The target is the peptidase A2 domain of the Gag-Pol polyprotein from xenotropic MuLV-related virus: VTFLVDTGAQHSVLTQNPGPLSDKSAWVQGATGGKRYRWTTDRKVHLATGKVTHSFLHVPDCPYPLLGRDL

The starting design is an 84-residue minibinder: MRFSYAALIRLANGEDLSRSEAREALREFRRDGEREIRRAFRRMPGFSESEIDRKLRRVERALETGKPSDSNPEFSFPMEVVVE

The site centers on the target strand from Val1 to Asp6, which pairs with the binder strand containing Phe77, Met79 and Val81. The binder's tail follows a second target strand, Arg43 to Leu47, while binder Phe41, Met44 and Phe47 cover target Leu4 and Tyr64. All structures and effects on binding come from computational prediction, and none is measured. Each mutant is built on the best design so far, called the template. Residues belong to the binder unless assigned to the target.

The first mutant changes Val82 to Ser and Glu84 to Gln. Both original residues touch and hydrogen-bond to target His46, and the Glu84 backbone bonds to target Arg43 and Lys44. The binder bearing this pair is predicted to perform like the template, which is retained. Gln84 loses the bonds to target Arg43 and His46, but backbone pairing survives at both positions and may be what matters.

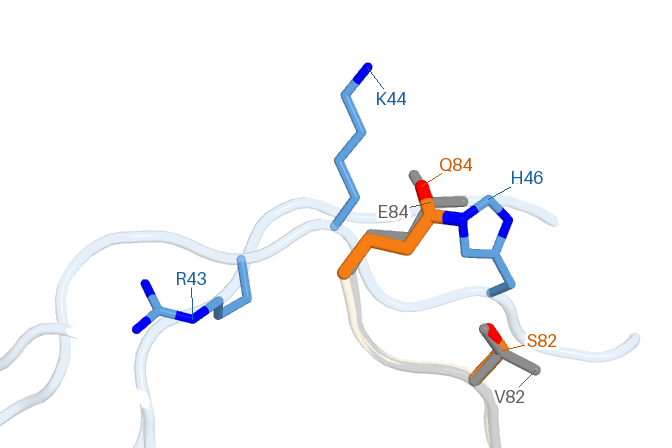
Glu84 to Gln and Val82 to Ser beside target Arg43, Lys44 and His46, with old side chains gray, new ones orange and target residues blue. The close-ups each come from a single predicted structure, whose polar contacts are dashed; a bond that most other predictions lack is treated as absent in the text.

Glu80 to Lys is next combined with Glu84 to Gln. Glu80 hydrogen-bonds to target Val1 and Thr2, while Glu84 lies against target His46. Applied to the template, the pair is binding-neutral in the model and is set aside. Gln84 keeps its bonds to target Lys44 and His46, whereas Lys80 only grazes its neighbors, suggesting that the Glu80 bonds are dispensable.

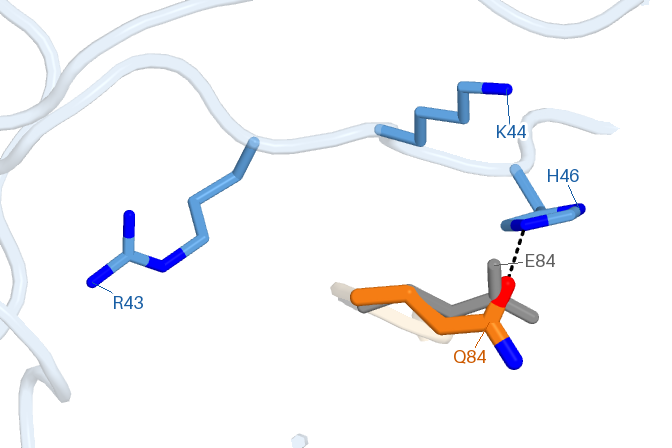
Glu84 to Gln with target Arg43, Lys44 and His46.

Val82 to Asp and Glu84 to Gln alter both residues resting on target His46. Predicted binding resembles that of the template, and neither is kept. Asp82 gives up its packing but preserves the backbone bond, which seems sufficient.

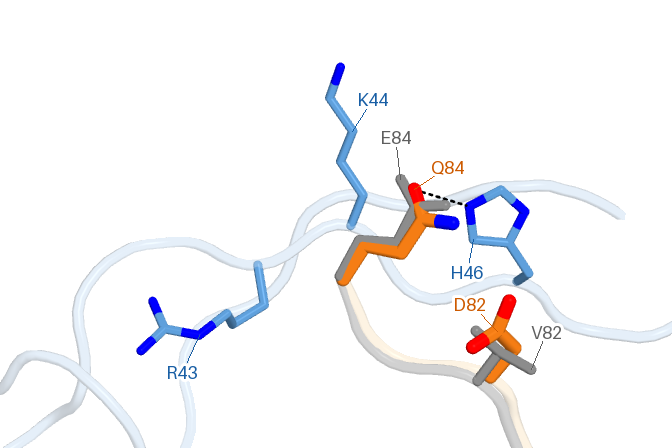
Glu84 to Gln and Val82 to Asp near target Arg43, Lys44 and His46.

Glu74 to Asp accompanies Val81 to Tyr. Glu74 touches target Gly8, and Val81 sits against target Phe3 and Leu47. The calculation suggests unchanged binding, so the template stands. Tyr81 additionally reaches target Val45 and Leu67, but Met79 loses contact with target Val5, possibly offsetting the larger hydrophobic footprint.

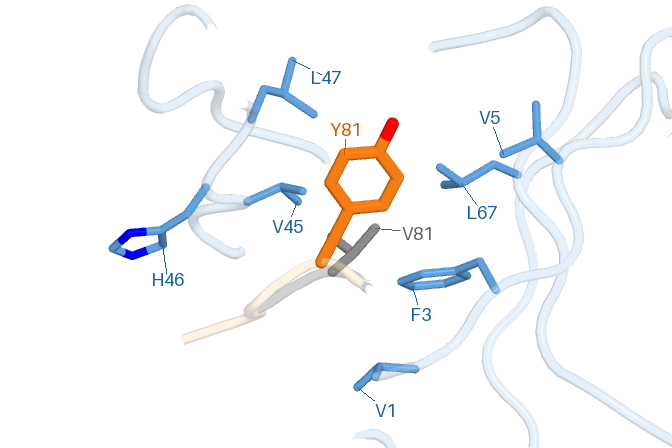
Val81 to Tyr among target Phe3, Val45, Leu47 and Leu67.

Asp70 to Glu is paired with Glu84 to Trp. Asp70 has no stable partner on the target, whereas Glu84 engages target Arg43, Lys44 and His46. Predicted affinity is compromised, and the mutant is discarded. Trp84 leans on target Lys44 and His46, while Val82 loses its packing on the latter. The bulky indole may crowd the tail, although an effect of Glu70 cannot be excluded.

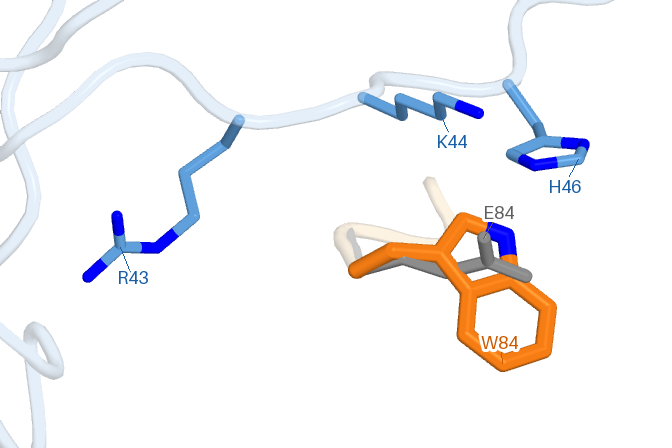
Glu84 to Trp beside target Arg43, Lys44 and His46.

Asn13 to Gln lengthens a first-helix residue that just brushes target Leu71. Predicted affinity climbs slightly, and this mutant becomes the template. Gln13 lightly touches target Leu47, Thr49 and Leu71, and Ile9 gains contact with target Leu47. The longer amide may help the helix settle against this surface.

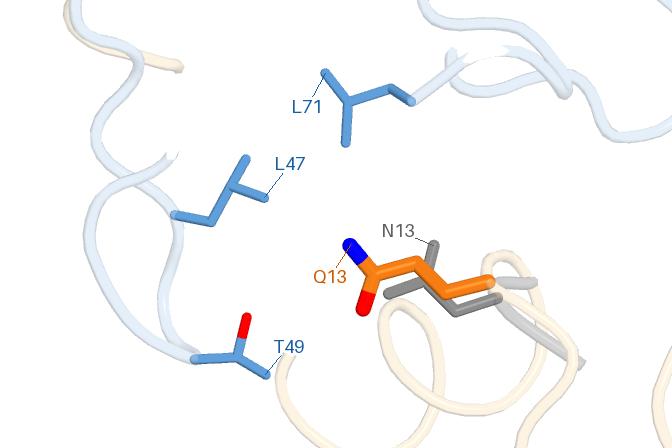
Asn13 to Gln with target Leu47, Thr49 and Leu71.

In the same helix, Ile9 to Arg is joined by Ala12 to Leu. Ile9 rests on target Leu47, Ala48 and Thr49, and Ala12 scarcely reaches target Val5 and Thr7. This binder is predicted to perform like the template and is not adopted. Leu12 fits against target Val5 and Thr7, while the charged Arg9 retains little contact, so a gain and a loss may cancel.

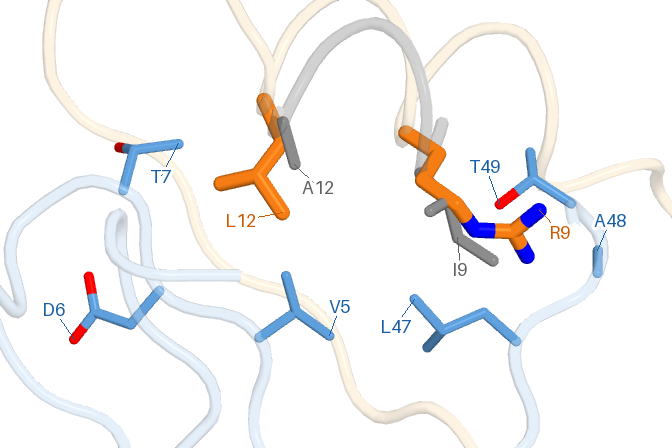
Ile9 to Arg and Ala12 to Leu near target Val5, Thr7 and Leu47 to Thr49.

Phe41 to Met and Val81 to Thr replace a second-helix contact with target Leu4 and a strand contact with target Phe3 and Leu47. Together they are computed to be binding-neutral, leaving the template in place. Met41 makes no lasting contact, and Thr81 trades target Leu47 for a bond to the target His46 backbone. Phe47 and Met79 pick up target Leu4 and Leu47, respectively, perhaps compensating.

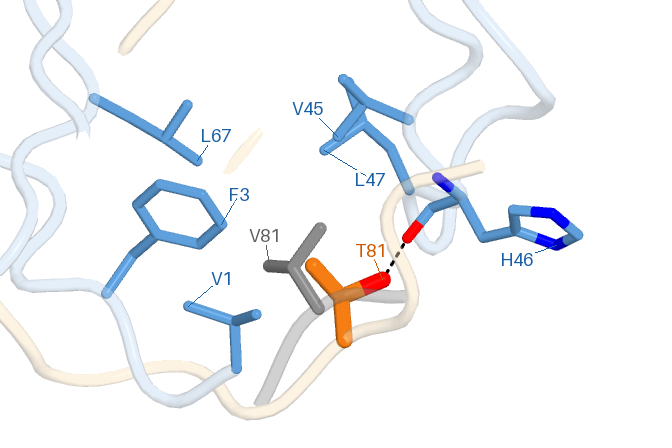
Val81 to Thr among target Phe3, His46 and Leu47.

Phe75 to Asn comes with Val82 to Ser. These loop residues pack against and form backbone bonds with target Thr7 and His46, respectively. Modelled binding resembles that of the template, which remains. Ser82 preserves its contacts, but Asn75 lets go of target Thr7. The contacts do not explain why this loss is tolerated.

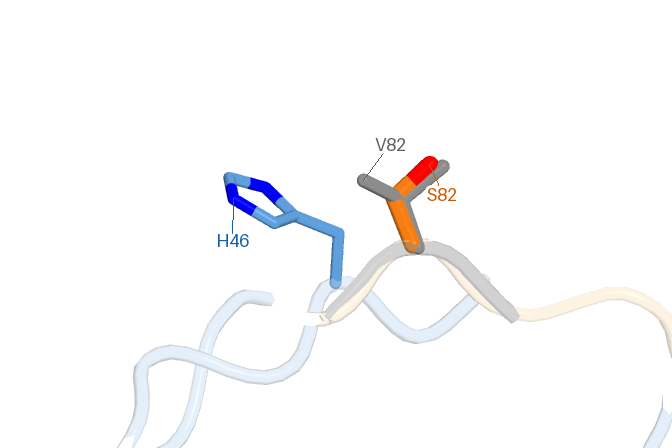
Val82 to Ser beside target His46.

Pro45 to Ile and Ser69 to His change loop residues touching target Tyr64 and Thr7, respectively. The prediction suggests unchanged binding, and neither is carried forward. His69 maintains its contact while Ile45 only skims target Tyr64, consistent with peripheral roles.

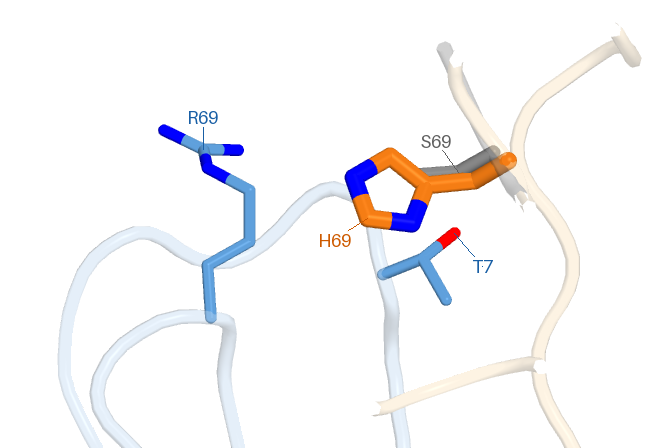
Ser69 to His with target Thr7 and Arg69.

Ile9 to Met is combined with Ala12 to His. Ile9 lies on target Leu47 to Thr49, and Ala12 makes only faint contact with target Val5 and Thr7. Predicted affinity is greatly improved, and both enter the template. Met9 spans target Val5 and Leu47. His12 packs against target Val5, Thr7 and Gly68 and hydrogen-bonds to that glycine's backbone, while Gln13 gains a bond to target Thr49. The imidazole plausibly fills space left by alanine and supplies a polar bond that leucine cannot, though its contribution is not separated from that of the flexible, nonpolar methionine.

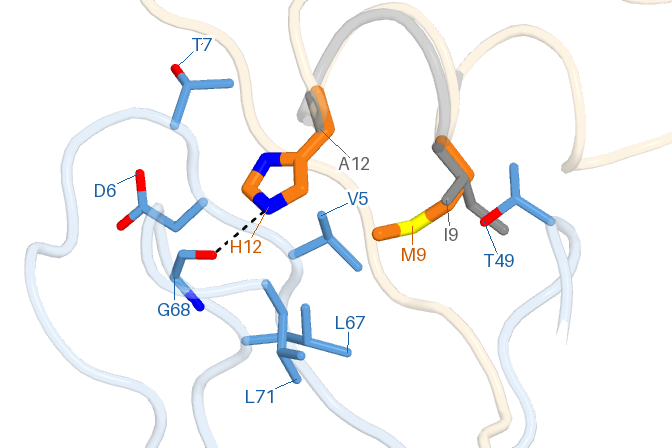
Ala12 to His and Ile9 to Met among target Val5, Thr7, Thr49 and Gly68.

Glu64 to Lys accompanies Glu84 to Gln. Glu64, in the third helix, has no persistent target contact, while Glu84 bonds to target Arg43, Lys44 and His46. Computed affinity climbs slightly, and both are kept. Lys64 is likewise unengaged, and Gln84 retains only the bonds to target Lys44 and His46. The contacts offer no explanation, and earlier mutants containing Gln84 show no gain.

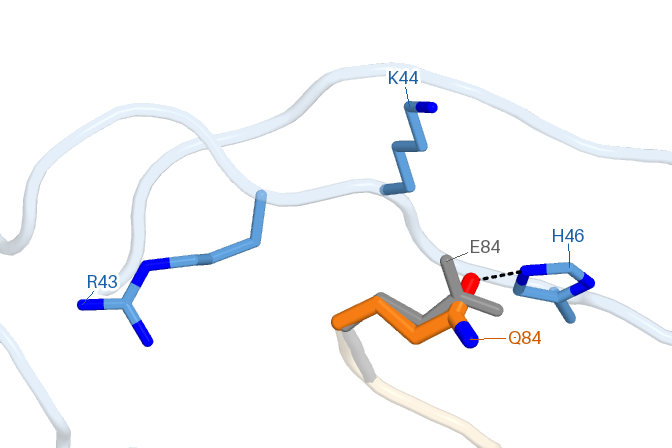
Glu84 to Gln near target Arg43, Lys44 and His46.

Glu80 to Asn and Val82 to Ile affect the bonds to target Val1 and Thr2 and the contact with target His46. The resulting binder is expected to perform like the template and is set aside. Asn80 bonds only to target Thr2, and Ile82 behaves like valine, again suggesting permissive positions.

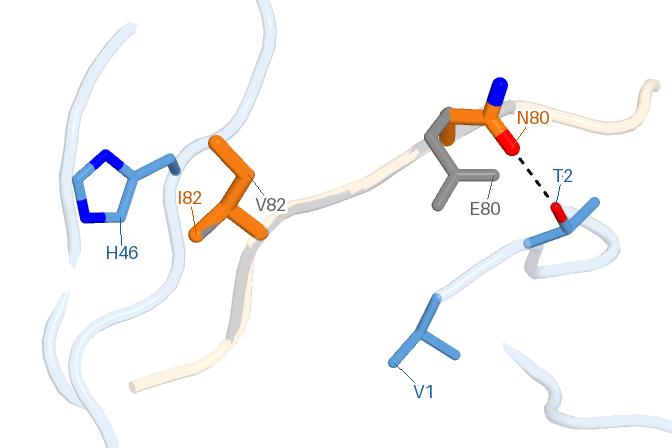
Val82 to Ile and Glu80 to Asn with target Val1, Thr2 and His46.

His12 to Asn is paired with Pro45 to Val. His12 contacts target Val5, Thr7, Leu67 and Gly68, and Pro45 rests on target Tyr64. Predicted binding trails far behind that of the template, and the mutant is rejected. Asn12 still touches target Val5 and Thr7 but loses target Leu67 and Gly68, including the hydrogen bond. Val45 loosens its contact much as the tolerated Ile45 does, so the shorter reach of Asn12 is the likelier cause.

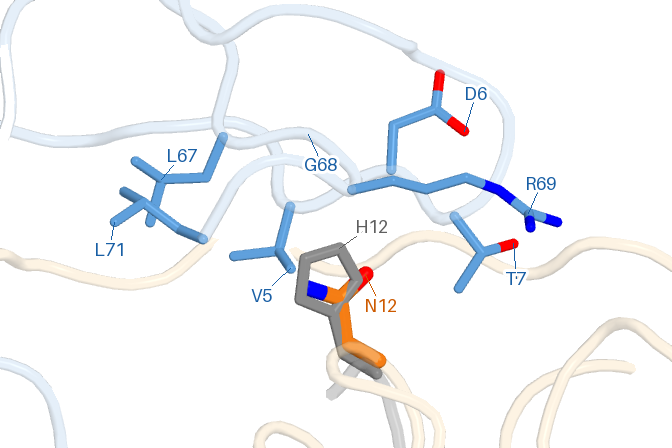
His12 to Asn among target Val5, Thr7, Leu67 and Gly68.

Ala62 to Val comes with Glu80 to Lys. Ala62, in the third helix, lacks a stable target contact, whereas Glu80 bonds to target Val1 and Thr2. Applied to the template, the pair slightly favors predicted binding and is adopted. Val62 gains no contact, and Lys80 sheds the hydrogen bonds. The contacts do not account for the gain, and neither substitution can be credited alone.

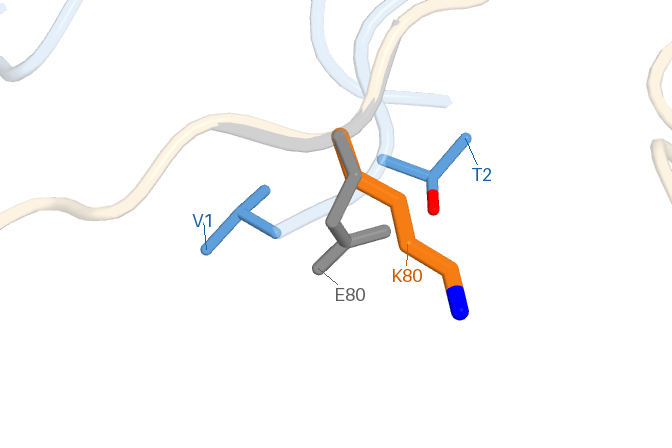
Glu80 to Lys beside target Val1 and Thr2.

Lys67 to Arg changes a loop residue with no regular partner on the target. Computed binding resembles that of the template, which is retained. Arg67 conserves the charge and also makes no lasting contact, probably explaining the indifference.

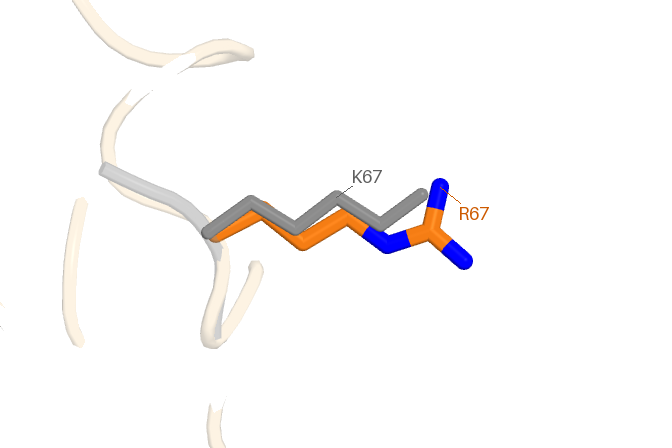
Lys67 to Arg, with no target residue near enough to be drawn.

Ser20 to Arg is joined by Val82 to Asp. Ser20, in the second helix, has no consistent target contact, and Val82 lies against target His46. The model suggests unchanged binding, and neither is kept. Arg20 remains unengaged, while Asp82 holds both the packing and the backbone bond, which apparently need no particular side chain.

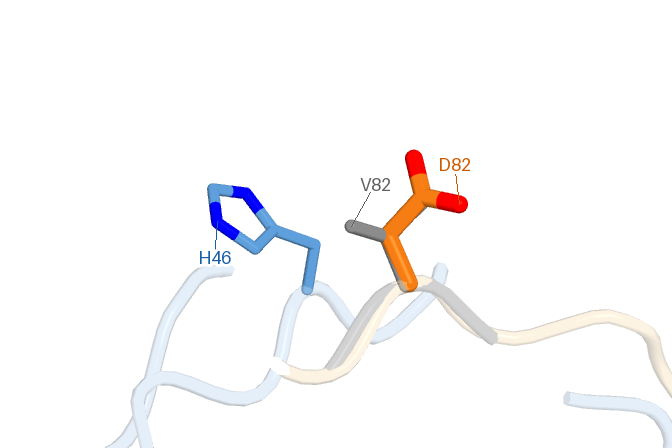
Val82 to Asp beside target His46.

Arg10 to Glu and Gln13 to Ile both fall in the first helix. Arg10 grazes target Thr49, while Gln13 hydrogen-bonds to that threonine and to the target Leu71 backbone. Predicted affinity drops sharply, and the template stands. Glu10 settles against target Thr49, but the nonpolar Ile13 side chain can form neither bond. That loss is a likely cause, although the charge reversal at position 10 may contribute.

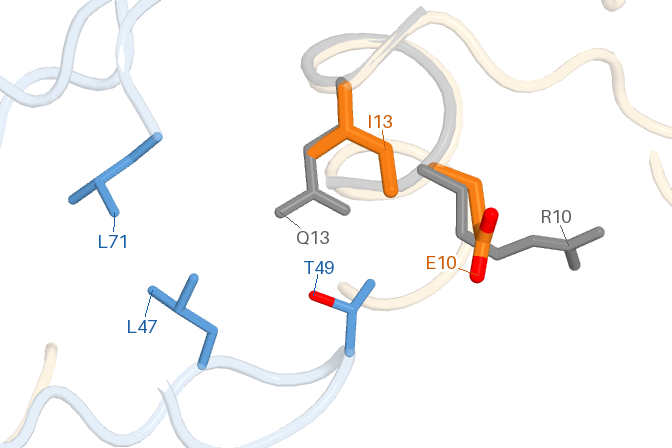
Gln13 to Ile and Arg10 to Glu near target Leu47, Thr49 and Leu71.

The best design carries Met9, His12, Gln13, Val62, Lys64, Lys80 and Gln84. It has a confidently modelled interface and is predicted to bind far better than the starting design. Its sequence is: MRFSYAALMRLHQGEDLSRSEAREALREFRRDGEREIRRAFRRMPGFSESEIDRKLRRVERVLKTGKPSDSNPEFSFPMKVVVQ

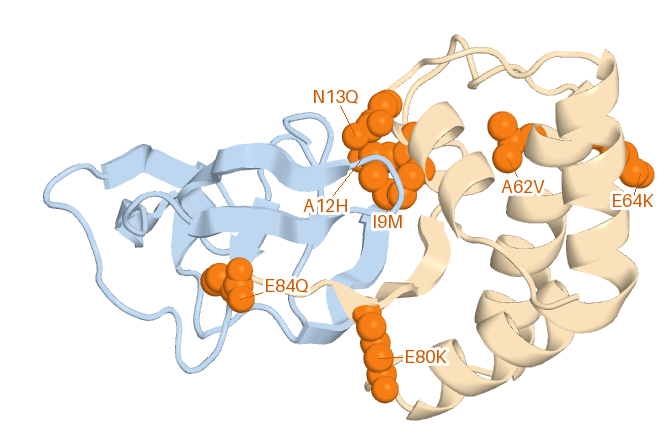
The final complex, with the target pale blue, the binder pale orange and side chains that differ from the start as orange spheres.

Overall, the predictions favor a binder that pairs its backbone with target Val1 to Thr7 through positions 75 to 81, and with target Lys44 and His46 through positions 84 and 82. Hydrophobic side chains at 77, 79, 81 and 83 cover target Phe3, Val5 and Phe56, and those at 41, 44 and 47 cover target Leu4 and Tyr64, though of these only 41 and 81 are varied. Positions 80 and 82 accept diverse side chains.

The largest predicted effects involve the first helix, each time in a double mutant. They favor a flexible nonpolar residue at 9, a histidine at 12 that reaches the target Gly68 backbone, and a long amide at 13 that bonds to target Thr49 and Leu71. They argue against shortening residue 12, against a nonpolar residue at 13 combined with an acid at 10, and against tryptophan at 84 combined with glutamate at 70.